Engineer: What is the target, and where does the binder sit?

Analyst: It is the NAD(+)-dependent 6-phosphogluconate dehydrogenase of Haloferax volcanii. The modelled site consists mostly of loops and helices, mixing hydrophobic side chains, charged groups and exposed backbone.

Engineer: The binder is a 127-residue nanobody, numbered sequentially rather than by an antibody scheme.

Target sequence: MQLGVIGLGRMGRIVVDRVLDAGHEVVAFDLSAEAVAAAADAGAEPADSVADLVDRLGDDKRIWLMVPAGDAVDATLDDLDPHLDGDDVVVDGGNSHFEESVRRAEACSAAYLDCGTSGGPAGAELGFSLMVGGPQWAYDELTPVFDAVATGPDGHGHMGDSGSGHYVKMVHNGVEYALMQAYGEGFELLAEGRYDLDLESVAKTWNNGAVIRSWLLELCEEAFREEGSDLGDVDDHVAGGSTGTWTVQEALEQEVPVPLIYQSLAERFGSRADDRFSRRLANRLRYGFGRHEVARKDD

Starting nanobody: QVQLVETGGGLVQPGGSLRLSCTASGFTFSKYAMNWVRQAPGKGLEWLSRISWSGGSTYYADSVKGRFTISRDNAKNTLYLQMNSLQPDDTAVYFCARTTYKENPETGYSYYSFDSWGQGTQVTVSS

Here is the predicted structure of the unmutated complex.
Amino acid sequence: MQLGVIGLGRMGRIVVDRVLDAGHEVVAFDLSAEAVAAAADAGAEPADSVADLVDRLGDDKRIWLMVPAGDAVDATLDDLDPHLDGDDVVVDGGNSHFEESVRRAEACSAAYLDCGTSGGPAGAELGFSLMVGGPQWAYDELTPVFDAVATGPDGHGHMGDSGSGHYVKMVHNGVEYALMQAYGEGFELLAEGRYDLDLESVAKTWNNGAVIRSWLLELCEEAFREEGSDLGDVDDHVAGGSTGTWTVQEALEQEVPVPLIYQSLAERFGSRADDRFSRRLANRLRYGFGRHEVARKDD
Amino acid sequence: QVQLVETGGGLVQPGGSLRLSCTASGFTFSKYAMNWVRQAPGKGLEWLSRISWSGGSTYYADSVKGRFTISRDNAKNTLYLQMNSLQPDDTAVYFCARTTYKENPETGYSYYSFDSWGQGTQVTVSS
């Protein structure tokens, strides 16, 4: 089939390359001429603008968006919408909040699929896990494309109504935060414990038959191989957290307890502070009723 | 070395118009999407408009849509912003900026960023 792809960053290029490798045709556009030229070198048909891309597509347009989340998605849809009708399909493969995807689906002249995409840059080799929300018929029409982009036939699924794709992806990221924290705590105990362990070997052994095997654990093994068991100069400041925050906010709104996800997000926030008021007060309170020696900052 | 130089700023009365120019050198201008961004006194940066490398696609923030027009002349390596119906809250330093992508290395998702900036031109809307 013929697919339009708008947005040719790293993830958008993976989509283009995998769709081309599956024998489909791609019309590609990006705000960078260099990105368009690189996609054309890979076998895509280059377009000079969104309007040019639409003109090169046949009837019943199928367009995949891999533009940055936020205003860029809305700007791209505004550019597309005069050329779209109800027989067309737009896939938002970006990382938008699910409520924005519901709003966009309601406003879009085409059928709108929100596609949560997991696997990151490794998707080039392995394919992605795709969590798709929106009209069933539009999902079914795009199955040949999802087969090409996903890791395999079971690597994509229709989650439900509009917004459900980005919603399920958001919750996946919340679970990921909790798993990362649990592995982090376990390996810290091993590193600071009573034995002198090769943590690369531990991670490797666990990932070959233990019940906690995972892709995250594979990445732990890689990290210890590259940085050593002490993690070298890797800093303990953990950035990010937007999708984890969204997960916690949704859980609070739905009154669904997610204590491990809550705690993992709190640990990320705590990692960004060197001087915690709460700890200073707790330390001072030990002097106030127990007469314990109080550690001072300049000691 | 990339250079972006904004001109065309000045003092204008409410309801007036100005045309800003940005002259580019040190890179192949026609290969890059370009932007206008402003910073009002005491405020953060506000993105206003973007134009694709060919000039074929243009994008506007809601605050300027219908009043501002971005354009480019790739033969002259020049970016333009036509500003109409100016109001006192349009008072700011206006910058042109070259689009680049940054990506989250963990997720691979991209966001737009600016890798090169001009020094800016002052626009003051006042009676």

What holds them together?

Analyst: All structures and outcomes here are computed, not measured, so real binding may differ. In CDR1, Lys31 makes a backbone hydrogen bond with target Ala33. In CDR2, Trp53 lies across target Leu31, Ser32, Ala33 and Asp48, and it hydrogen-bonds to target backbone, as do Ser54 and Ser57. In CDR3, Glu103 forms a salt bridge with target Arg10, while Tyr101, Tyr109 and Tyr112 supply aromatic contacts.

Engineer: Each design alters the best nanobody so far, the template. Should Tyr101→Trp/Tyr111→Thr/Ser116→Tyr go into affinity maturation?

Analyst: No; the prediction is that it probably undermines binding. Binder Tyr101 rests against target Asp30 and hydrogen-bonds to it, whereas tryptophan finds no stable contact, perhaps because its larger ring fits poorly. Binder residue 111 grazes target Pro68 either way, and 116 stays off the interface. Position 101 is the likeliest cause, though it is not isolated.

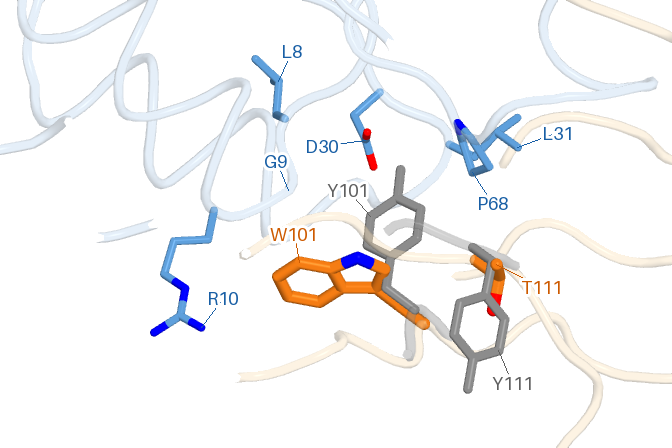
Tyr101→Trp/Tyr111→Thr near target Asp30, Leu31 and Pro68, with old side chains gray, new ones orange and target residues blue. These views use one predicted model apiece and draw its polar contacts as dashes; the description keeps to bonds found in a majority of the models.

Engineer: Would Tyr59→His/Tyr109→Lys/Tyr111→Leu hurt how the binder sticks?

Analyst: Yes, it's predicted to hurt badly. In the template, Tyr59 meets target Ala75 and Tyr111 grazes target Pro68. Binder Tyr109 nestles among target Met11, Met66, Gly94 and Asn95, hydrogen-bonding to the Gly93 backbone. The altered binder cannot be placed reliably, so its contacts are unknown. A charged lysine plausibly suits those methionines poorly, but any of the changes could contribute.

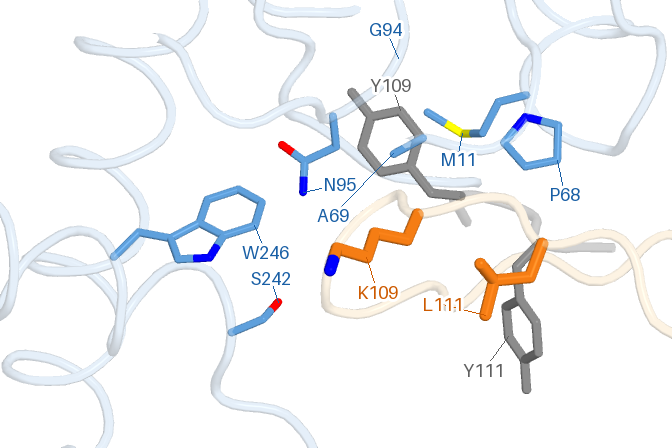
Tyr109→Lys/Tyr111→Leu near target Met11, Pro68, Gly94 and Asn95.

Engineer: Does Arg50→Leu/Glu106→Phe/Tyr111→Thr weaken the interaction?

Analyst: No, the modelled interaction tightens, and this becomes the template. Binder Arg50 hardly reaches target Leu31, while leucine settles against it. Binder residues 106 and 111 only skim the target, near Pro121 and Pro68 respectively. Replacing a charge with a hydrophobic partner for Leu31 is the most plausible source of the gain.

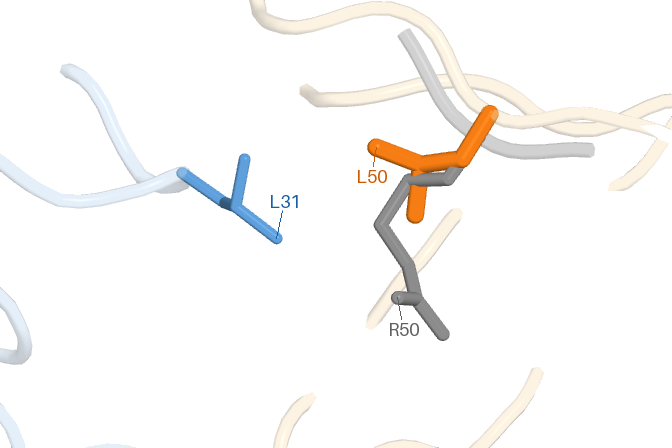
Arg50→Leu beside target Leu31.

Engineer: Should Leu50→Arg/Phe106→Tyr be carried forward?

Analyst: No; it is expected to undermine binding. Binder Tyr106 gains a hydrogen bond to target Glu176, but Arg50 gives up the close fit against target Leu31, and binder Tyr59 loses a hydrogen bond to target Asp79. The new bond apparently cannot make up for those losses.

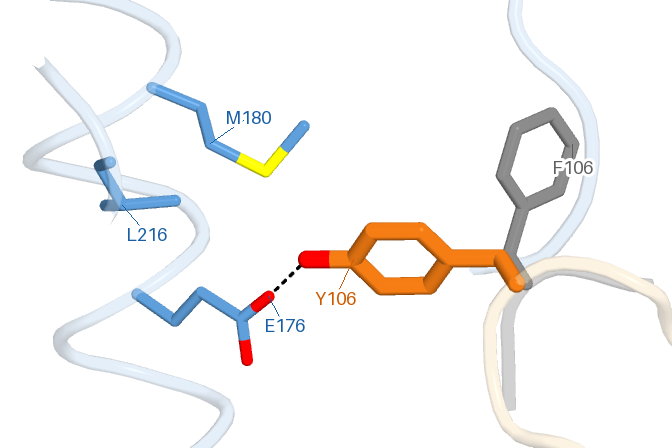
Phe106→Tyr near target Glu176, Met180 and Leu216.

Engineer: Would Thr107→Glu hurt binding?

Analyst: Yes, it's predicted to hurt. Binder Thr107 lightly touches target Met11, Gly120 and Pro121. Glutamate reaches toward target Asn95, Lys169 and Asn173 without forming a salt bridge. Binder Tyr101 gains contact with target Pro68, but Tyr109 loses its hydrogen bond to target Gly93. The longer, charged side chain may be nudging the loop out of place.

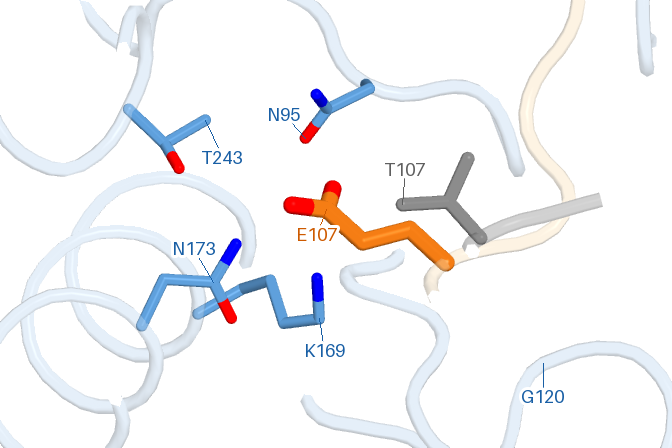
Thr107→Glu near target Asn95, Gly120, Lys169 and Asn173.

Engineer: Does Ser30→Arg/Phe106→Glu/Ser110→Val/Ser116→Val weaken the interaction?

Analyst: No, it tightens in the prediction, so this design is the new template. Binder Ser110 grazes target Pro68, and valine also brushes target Gly9 and Arg10. Binder residues 30 and 106 remain marginal, and 116 has no stable contact. These small differences do not really explain the gain.

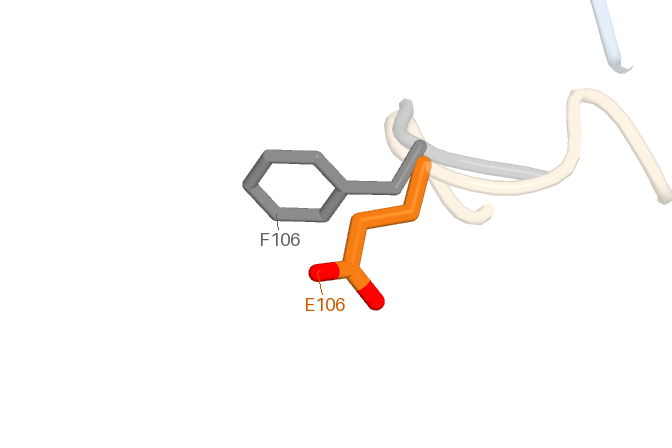
Phe106→Glu, with no target residue close enough to draw.

Engineer: Does Arg30→Ser/Thr58→Lys belong in affinity maturation?

Analyst: It's optional; predicted binding is about the same, and the template stays. Binder residue 30 just brushes target Ala33 in either form, and neither side chain at 58 engages the target. Binder Val110 sits more snugly against target Pro68, without evident benefit.

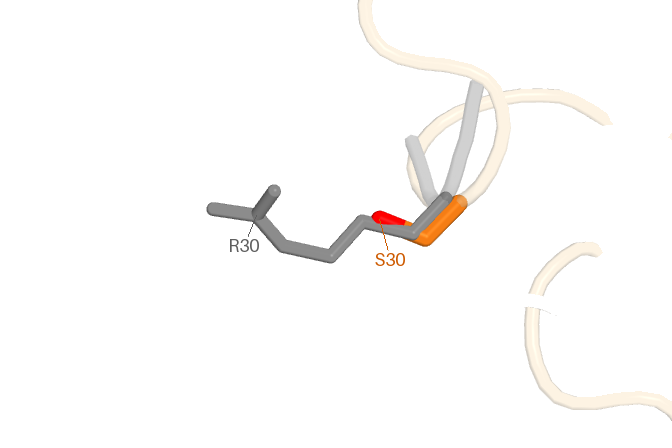
Arg30→Ser, with no target residue near enough to show.

Engineer: Would Arg30→Ser/Glu106→Asp loosen the binder's hold?

Analyst: No, no real effect is expected, and the template is kept. Binder Asp106 skims target Gly120 and Pro121, much as glutamate skims Pro121. Binder Val110 again closes on target Pro68, while Glu103 loses its salt bridge to target Arg10. Either these offset each other or neither matters much.

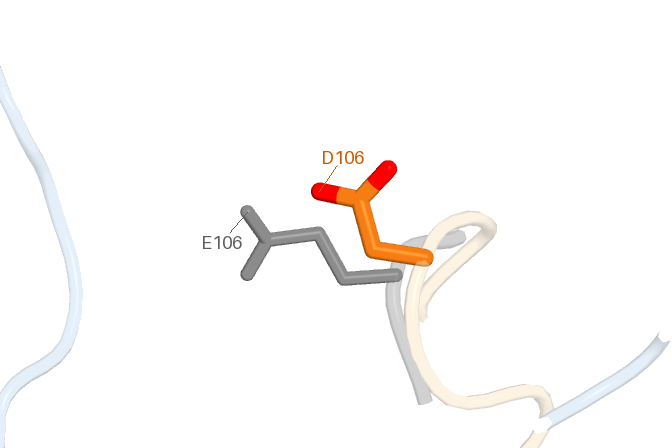
Glu106→Asp, with no target residue within drawing range.

Engineer: Does Thr99→Leu/Glu106→Asp/Ser113→Thr weaken the interaction?

Analyst: No, the computed interaction tightens slightly, and all these changes enter the template. Binder Thr99 has no stable contact, but leucine reaches target Leu31, joining binder Ala33, Leu50, Trp53 and Tyr112 around it. Binder Asp106 stays marginal, 113 stays off the target, and Val110 settles against target Pro68. Fuller burial of Leu31 is a reasonable explanation, though unproven.

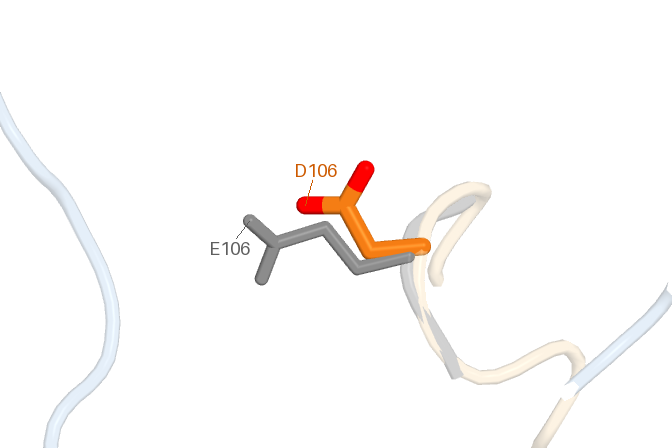
Glu106→Asp, with no target residue close enough to appear.

Engineer: Should Val110→Arg go into the maturation round?

Analyst: It's optional; modelled binding seems unaffected, so valine stays. Arginine trades contact with target Pro68 for contact with target Gly9 and a salt bridge to Asp30. Meanwhile binder Tyr101 stops resting against that aspartate. The salt bridge may simply replace what it displaces.

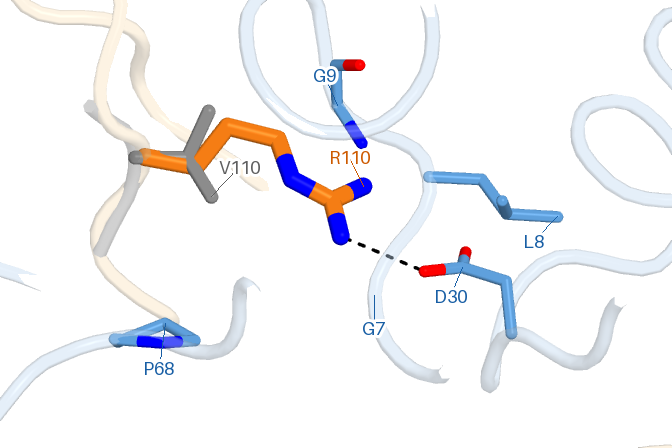
Val110→Arg near target Gly9, Asp30 and Pro68.

Engineer: Would Arg30→Ser/Ser57→Thr/Asp106→Glu hurt binding?

Analyst: No, the prediction shows no real effect, and the template stands. Binder Ser57 hydrogen-bonds to target Asp79 and the Val50 backbone, while threonine keeps only the backbone bond. Binder residues 30 and 106 remain peripheral. The bond from position 57 to Asp79 therefore looks dispensable.

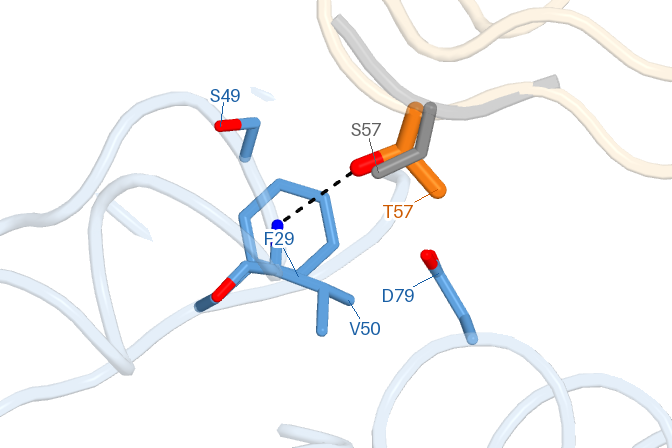
Ser57→Thr near target Phe29, Ser49, Val50 and Asp79.

Engineer: Does Tyr101→Phe/Val116→Tyr weaken the interaction?

Analyst: No, the predicted interaction is essentially unaffected, so the template holds. Without the hydroxyl, binder Phe101 leaves target Asp30, but it keeps target Ser32 and picks up Leu31. Binder residue 116 still has no stable contact. Considering the tryptophan design too, ring fit may matter more here than the hydrogen bond.

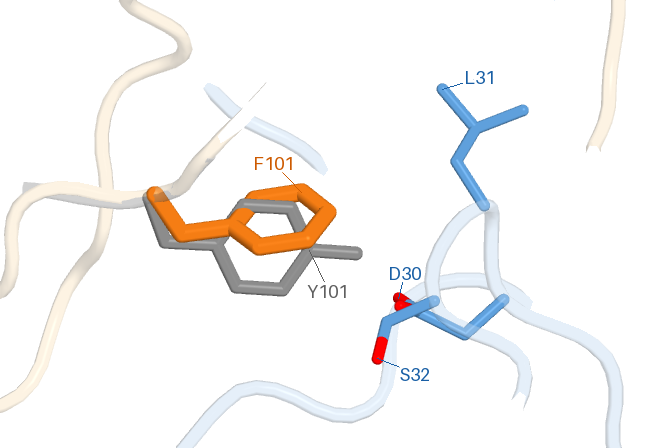
Tyr101→Phe beside target Asp30, Leu31 and Ser32.

Engineer: Should Asp106→Glu/Tyr109→Trp be taken forward?

Analyst: No; it is predicted to undermine binding. Binder Trp109 still meets target Met11, Met66, Gly94 and Asn95, but lacks tyrosine's hydrogen bond to the Gly93 backbone. Binder Val110 shifts from target Pro68 to Gly9, and Tyr101 loses its close fit against target Asp30. Since glutamate at 106 is tolerated in other designs, tryptophan is the likely cause, through its bulk or the lost bond.

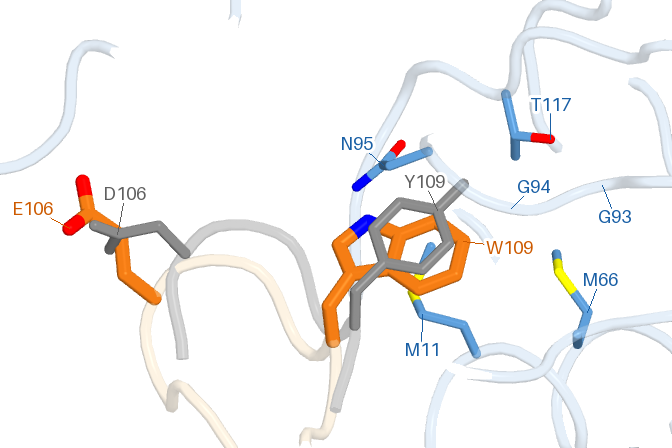
Tyr109→Trp/Asp106→Glu with target Met11, Met66, Gly93, Gly94 and Asn95.

Engineer: Would Tyr32→Val hurt how the binder sticks?

Analyst: No, little effect is expected, and the template is unchanged. Either side chain only grazes target Leu31. Binder Ser54 and Tyr101 ease away from target Asp48 and Ser32 respectively, at no apparent cost.

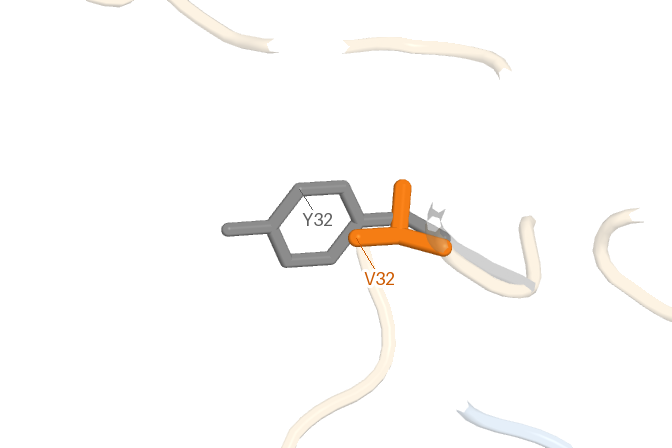
Tyr32→Val, with no target residue near enough to draw.

Engineer: Which design is best overall?

Analyst: The one carrying Ser30→Arg/Arg50→Leu/Thr99→Leu/Glu106→Asp/Ser110→Val/Tyr111→Thr/Ser113→Thr/Ser116→Val. It is predicted to bind far better than the starting nanobody, with a confidently modelled interface.

Its sequence: QVQLVETGGGLVQPGGSLRLSCTASGFTFRKYAMNWVRQAPGKGLEWLSLISWSGGSTYYADSVKGRFTISRDNAKNTLYLQMNSLQPDDTAVYFCARLTYKENPDTGYVTYTFDVWGQGTQVTVSS

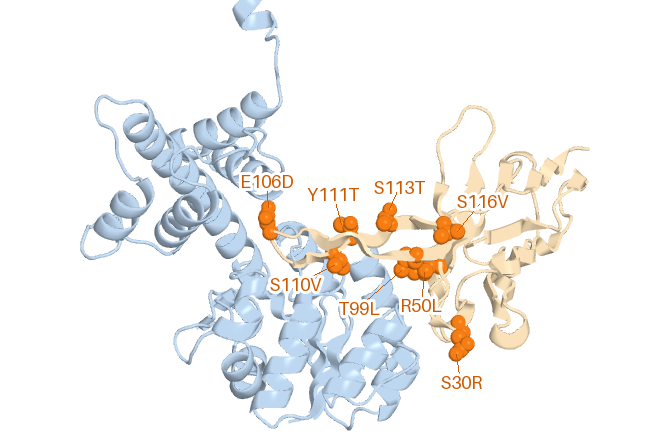
The whole final complex, with the target pale blue, the binder pale orange and side chains that differ from the start as orange spheres.

Engineer: So what does this target want from a binder?

Analyst: The predictions favor hydrophobic cover for target Leu31, with leucines at binder positions 50 and 99 beside Trp53 and Tyr112, although neither leucine is tested alone. They favor tyrosine at binder position 109, its ring against target Met11 and Met66 and its hydrogen bond to Gly93 intact. Binder position 101 accepts tyrosine or phenylalanine, 57 serine or threonine, and 110 valine or arginine. Binder Lys31, Trp53 and Ser54 bond to target backbone, but are never varied.

The predictions argue against binder Glu107 and, less directly, Arg50, Lys109, Trp109 and probably Trp101. A new hydrogen bond or salt bridge is expected to bring little when existing contacts are lost along the way.